Client: The target is a BON domain-containing protein from Actinomycetes: MRAGTFELVVSTVLSPALVAAFDGFTVSRIDSGRTYLVGWVDDQARLNGLLELMADLTIELVSVNRIPDVSMSD

The starting nanobody, numbered sequentially like the target, is: EVQLVESGGGLVQPGRSLTLSCAASGFIFEDYIMGWYRQAPGKQRELVAAISDDWIQYADSVKGRFTISRDNAKNSIYLQMNSLRPEDTALYYCAALRWNSRGYPKYWGQGTQVTVSS

Computed backbone of the complex, before any changes:
Amino acid sequence: MRAGTFELVVSTVLSPALVAAFDGFTVSRIDSGRTYLVGWVDDQARLNGLLELMADLTIELVSVNRIPDVSMSD
Amino acid sequence: EVQLVESGGGLVQPGRSLTLSCAASGFIFEDYIMGWYRQAPGKQRELVAAISDDWIQYADSVKGRFTISRDNAKNSIYLQMNSLRPEDTALYYCAALRWNSRGYPKYWGQGTQVTVSS
């Protein structure tokens, strides 16, 4: 996996203090009881660990998407 | 060396209370999400409660009966368990969780047994 910026959407509201424990992730928005997290992920192992953390905390994951690093031409 | 040492387990009658403690060392305590997990024979380990600074989560099965707390000065977490039921019987583990640049280092204690029986 190439390093990149990822968006994680979870189906609960996460406090800023909890999100601070996810090094390099910040809340981009909270909408309809979902928290949208955006951060840099260096490799697959780091991404897998983040998903495992969500599971260990019983935080329901709605989606995981890579965010393009540059403006889209279209 | 990371160490998580649980204490406070025992045999108690239904409806009684217990307090579990977990003393931590070997890491920057304030940086970690701390939690209590439990595993009954033949079942998967499940979250009981987790805590960071101002965030707390409980399993639905323990809400209103169990309270997690954290004392950063003593590098410790606690689980106050009230109105205990036979289905709370399990090995209770302290856990320290953090996602960082090295991935997801997580640590477990050896567990303390809680048995709720007549």

Consultant: The structures are computed, so every effect on binding is a prediction rather than a measurement.

Client: What does R98→I + Y104→N do in the binder's CDR3?

Consultant: It scores far below the starting design. R98 forms a salt bridge with target D23, while Y104 lies along a target helix and hydrogen-bonds to its D56. The mutant cannot be placed reliably, and either loss could be responsible.

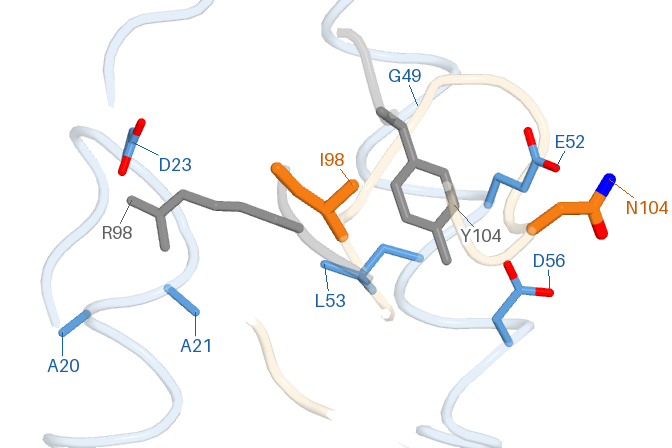
R98→I + Y104→N is overlaid on the earlier complex near target D23 and D56, with old side chains gray, new ones orange and target residues blue. Only one of the repeated predictions is pictured each time, with dashes for its possible hydrogen bonds; the text goes by what most predictions agree on, which may be fewer bonds.

Client: And W99→F in the same loop?

Consultant: It scores level with the start, which stays the running best. Either ring nestles among target F22, F25, R46, G49 and L50. A hydrogen bond to the R46 backbone gives way to backbone bonds with target A21 and D23, perhaps an even trade.

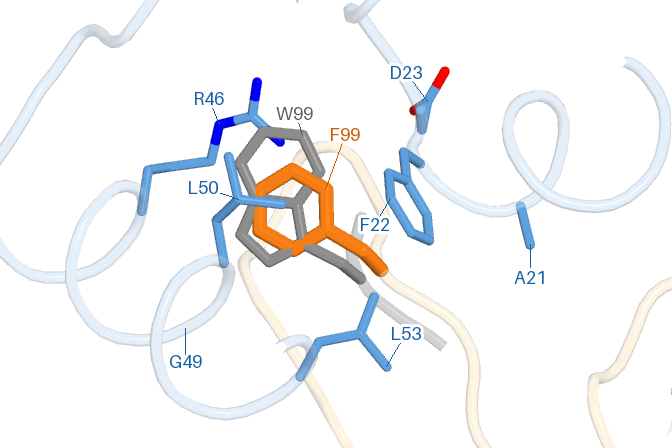
W99→F is shown with target F22, R46, G49 and L50.

Client: What about Q57→K + W99→F, which also involves CDR2?

Consultant: This scores above the start and becomes the running best. K57 keeps a hydrogen bond to target T58, rests against it, and bonds to its backbone instead of target L57's. Since W99→F alone is neutral, lysine probably supplies the gain, at least in this pairing.

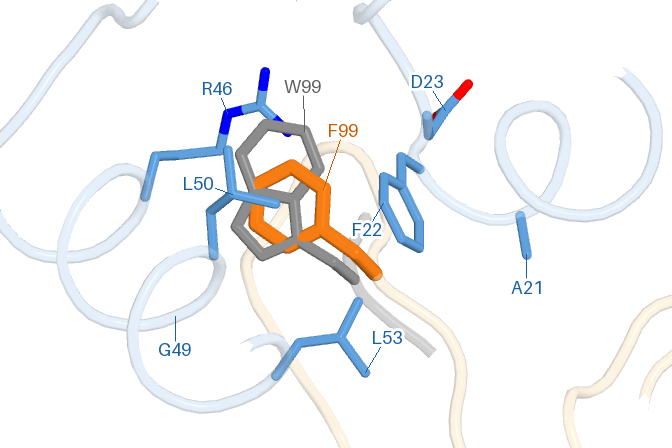
W99→F appears among target F22, D23, R46 and L50.

Client: How does I33→V + Y104→M fare, in CDR1 and CDR3?

Consultant: It falls far below the running best, with no dependable placement. Valine shortens a side chain touching target L18, A21 and L57, and methionine removes the ring and the hydroxyl near target D56. Their effects cannot be separated.

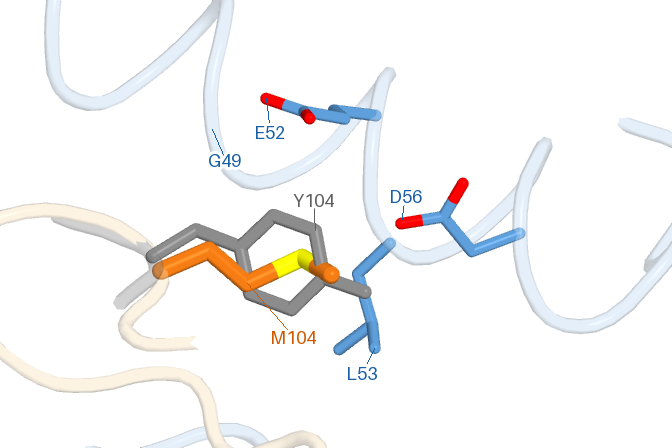
Y104→M is shown beside target G49, E52, L53 and D56.

Client: And W55→Y + N100→Q, in CDR2 and CDR3?

Consultant: The pair scores far below the running best. W55 touches target L18 and L57, but tyrosine reaches only L18. Binder L47 and L97 also lose contacts, though S101 gains a backbone bond to target R46. Position 100 stays peripheral, so the smaller ring is the likelier cause, though unproven.

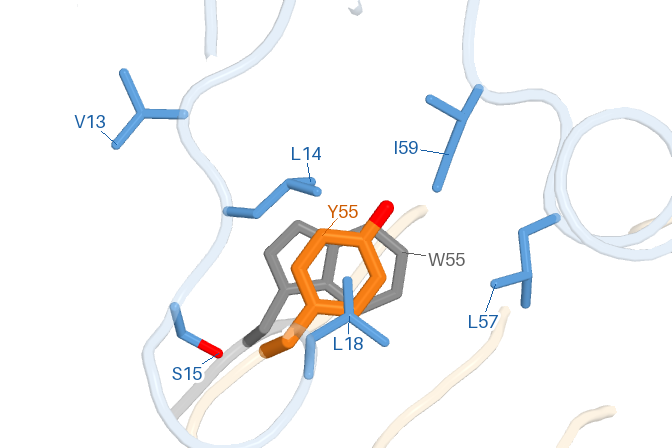
W55→Y appears with target S15, L18 and L57.

Client: What does W55→M do alone?

Consultant: It scores below the running best. Methionine also misses target L57, and binder K57 loses its hydrogen bonds to target T58. Tryptophan's broad ring seems better suited to spanning both leucines.

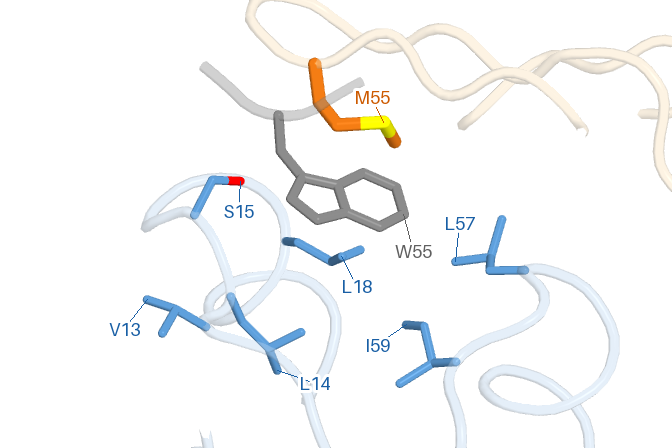
W55→M is drawn near target L18, L57 and I59.

Client: What about K57→N in CDR2?

Consultant: The score is about the same, so lysine stays. Asparagine hydrogen-bonds to target T58 and the L57 backbone, and binder D53 gains contact with target A17. Positive charge appears unnecessary. Glutamine makes those same bonds, so they do not explain the earlier gain.

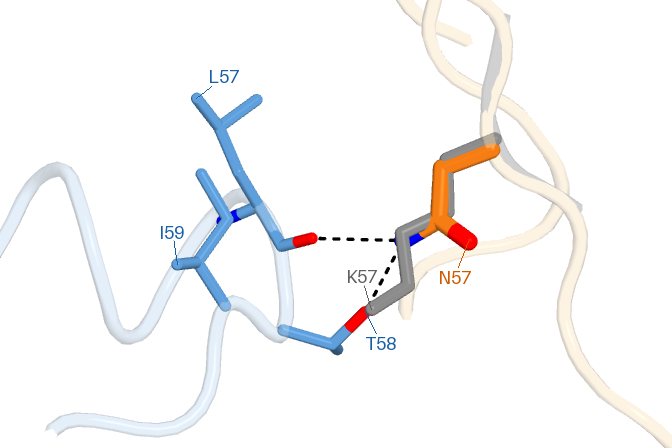
K57→N is shown with target L57, T58 and I59.

Client: And L97→P in CDR3?

Consultant: That lands far below the running best. Leucine meets target L53 and L57, whereas the mutant has no reliable placement. Proline may both remove this hydrophobic contact and distort the loop.

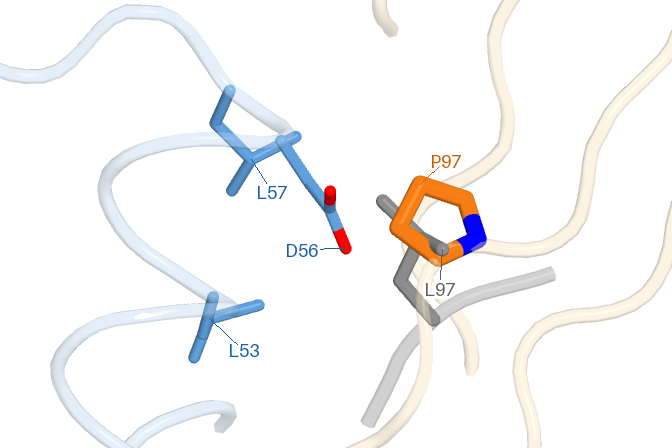
L97→P appears beside target L53, D56 and L57.

Client: How about S52→Y in CDR2?

Consultant: It scores above the running best and is carried forward. Serine only grazes target L18, while tyrosine lies against target A17, L18 and A21. Binder D53 also reaches A17, although Y37 loses packing against target D56. The small alanines probably leave room for a ring to cover this nonpolar helix face.

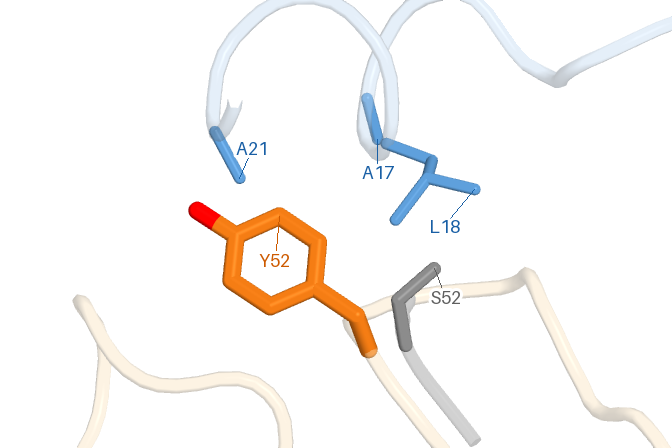
S52→Y is drawn with target A17, L18 and A21.

Client: What happens with L97→I in CDR3?

Consultant: The mutant scores far below the running best and cannot be positioned with confidence. Leucine touches target L53. Isoleucine is similarly hydrophobic but branches nearer the backbone, so this result and the proline one suggest that shape matters here.

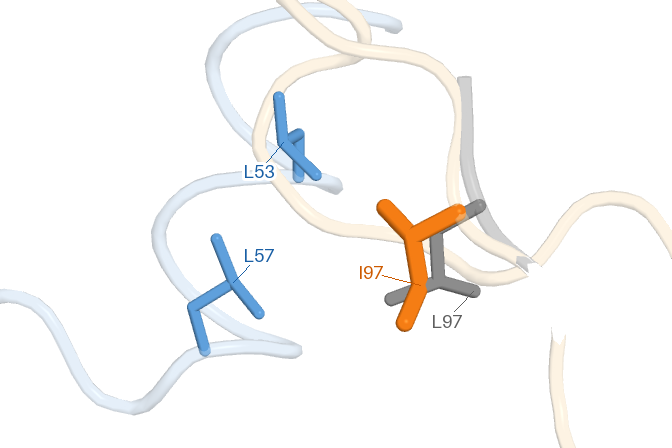
L97→I is overlaid on the earlier complex beside target L53 and L57.

Client: And R102→G, further along that loop?

Consultant: It comes in far below the running best, without a trustworthy placement. R102 has no consistent target contact, so contacts do not explain this. Glycine might make the loop too flexible.

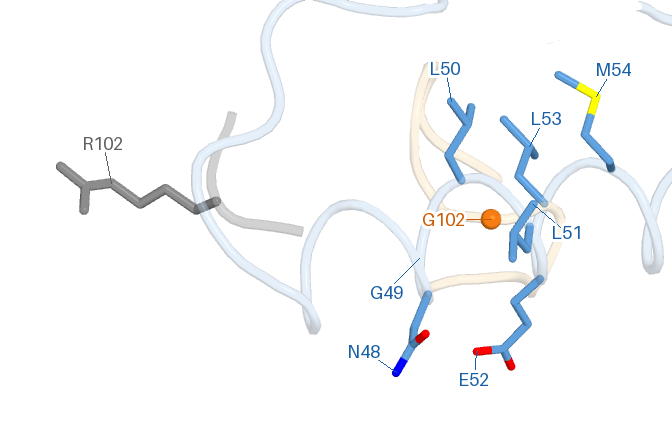
R102→G is superimposed on the earlier complex near target G49, E52 and L53.

Client: What does Y52→R do in CDR2?

Consultant: It roughly ties the running best, and tyrosine stays. Arginine keeps contact with target A21 and hydrogen-bonds to the A17 backbone, but leaves L18. Elsewhere, binder R98 gains a salt bridge to target D23, while binder D54 and S101 lose hydrogen bonds. The changes may cancel.

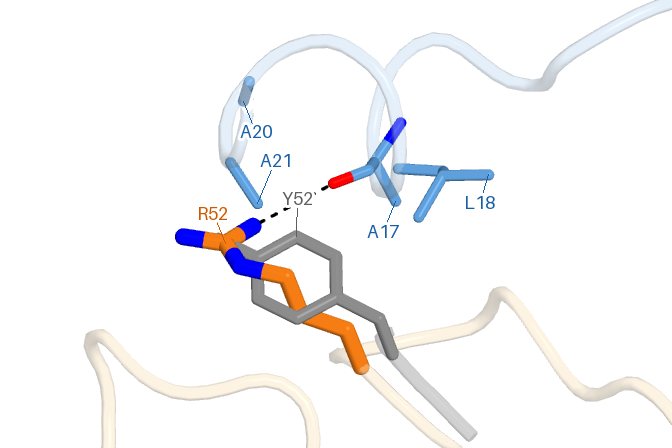
Y52→R appears with target A17, L18, A20 and A21.

Client: And S101→Q in CDR3?

Consultant: Its score is far below the running best. The S101 backbone hydrogen-bonds to target D23, and the mutant yields no reliable complex. Glutamine could make that same backbone bond, so the cause is unclear.

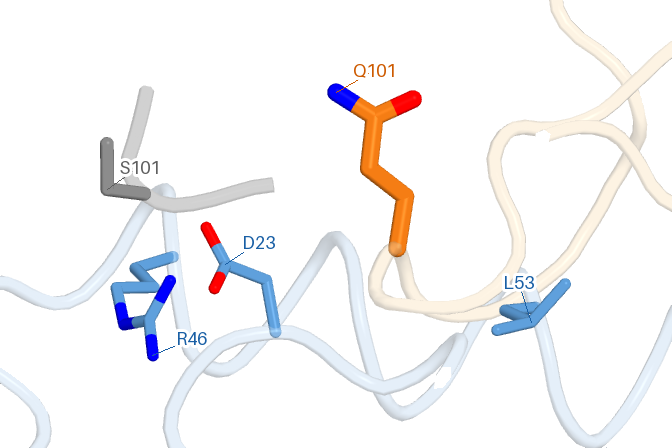
S101→Q is overlaid on the earlier complex near target D23, R46 and L53.

Client: What about P105→S, also in CDR3?

Consultant: This scores above the running best and replaces it. Neither residue touches the target consistently. Binder K57 gains a hydrogen bond to the target L57 backbone, while binder D54 loses one to target S15. Any benefit is probably indirect, perhaps from freeing the backbone beside binder Y104.

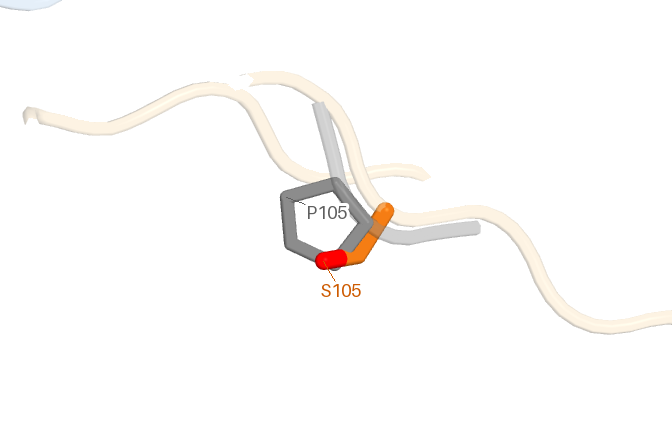
P105→S is shown with no target residue close enough to draw.

Client: How does F99→L fare in that loop?

Consultant: It ranks below the running best. Leucine still touches target F22, G49 and L50, but loses D23 and R46. With tryptophan and phenylalanine about equal, this site appears to prefer an aromatic ring's breadth.

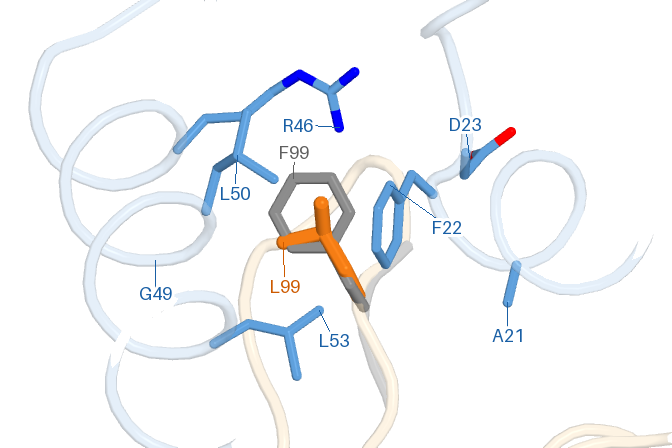
F99→L is drawn among target F22, D23, R46 and L50.

Client: And S101→K, nearby?

Consultant: It scores on a par with the running best, so serine stays. Lysine preserves the backbone bond to target D23. Side-chain length alone therefore cannot explain the glutamine result.

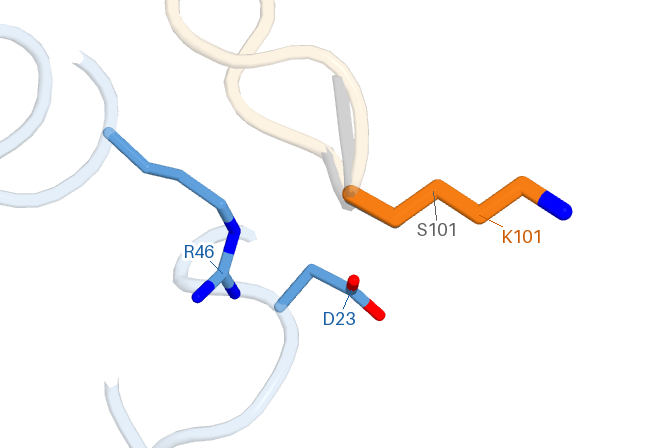
S101→K appears beside target D23 and R46.

Client: What about K106→R, near the end of CDR3?

Consultant: The score is essentially unchanged, and lysine is kept. It forms salt bridges with target E52 and D56, whereas arginine pairs only with D56. Binder L97 also gains contact with target L57. Either positive side chain seems to suit this acidic patch.

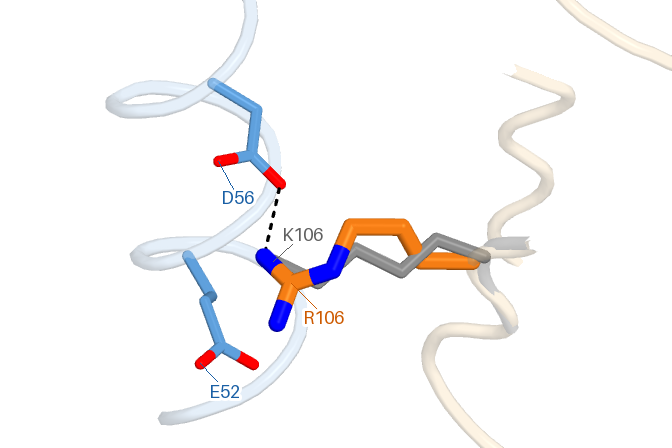
K106→R is shown with target E52 and D56.

Client: Which design is best overall?

Consultant: The one carrying S52→Y + Q57→K + W99→F + P105→S. It scores far above the start, with a confidently predicted interface: EVQLVESGGGLVQPGRSLTLSCAASGFIFEDYIMGWYRQAPGKQRELVAAIYDDWIKYADSVKGRFTISRDNAKNSIYLQMNSLRPEDTALYYCAALRFNSRGYSKYWGQGTQVTVSS

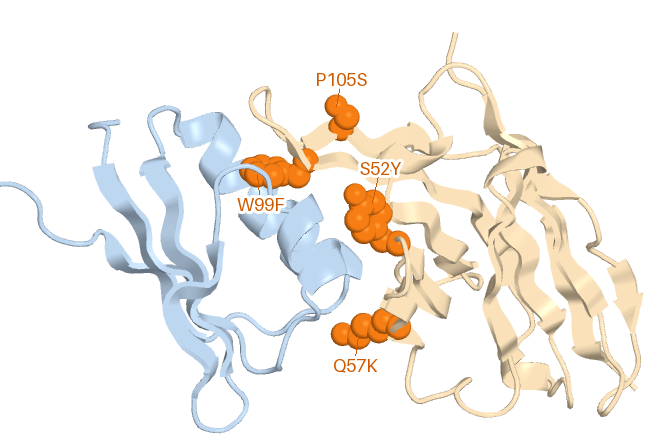
The whole final complex has the target pale blue, the binder pale orange and side chains that differ from the start as orange spheres.

Client: What does this target want from a binder?

Consultant: The predictions favor broad nonpolar cover of its helices. That means binder tryptophan at 55 across target L18 and L57, leucine at 97 against target L53, and an aromatic at 99 beside target F22 and L50. At binder 52, tyrosine or arginine can reach target A17 and A21. Binder I33 and Y104 look worth keeping, though their replacements come only in pairs.

Around that core, they favor lysine or asparagine at binder 57 to hydrogen-bond with target T58, and a positive residue at 106 facing target D56. Serine is preferred over proline at binder 105. They disfavor smaller replacements for W55, leucine at 99, proline or isoleucine at 97, glutamine at 101, and glycine at 102, even though that last position makes no steady contact.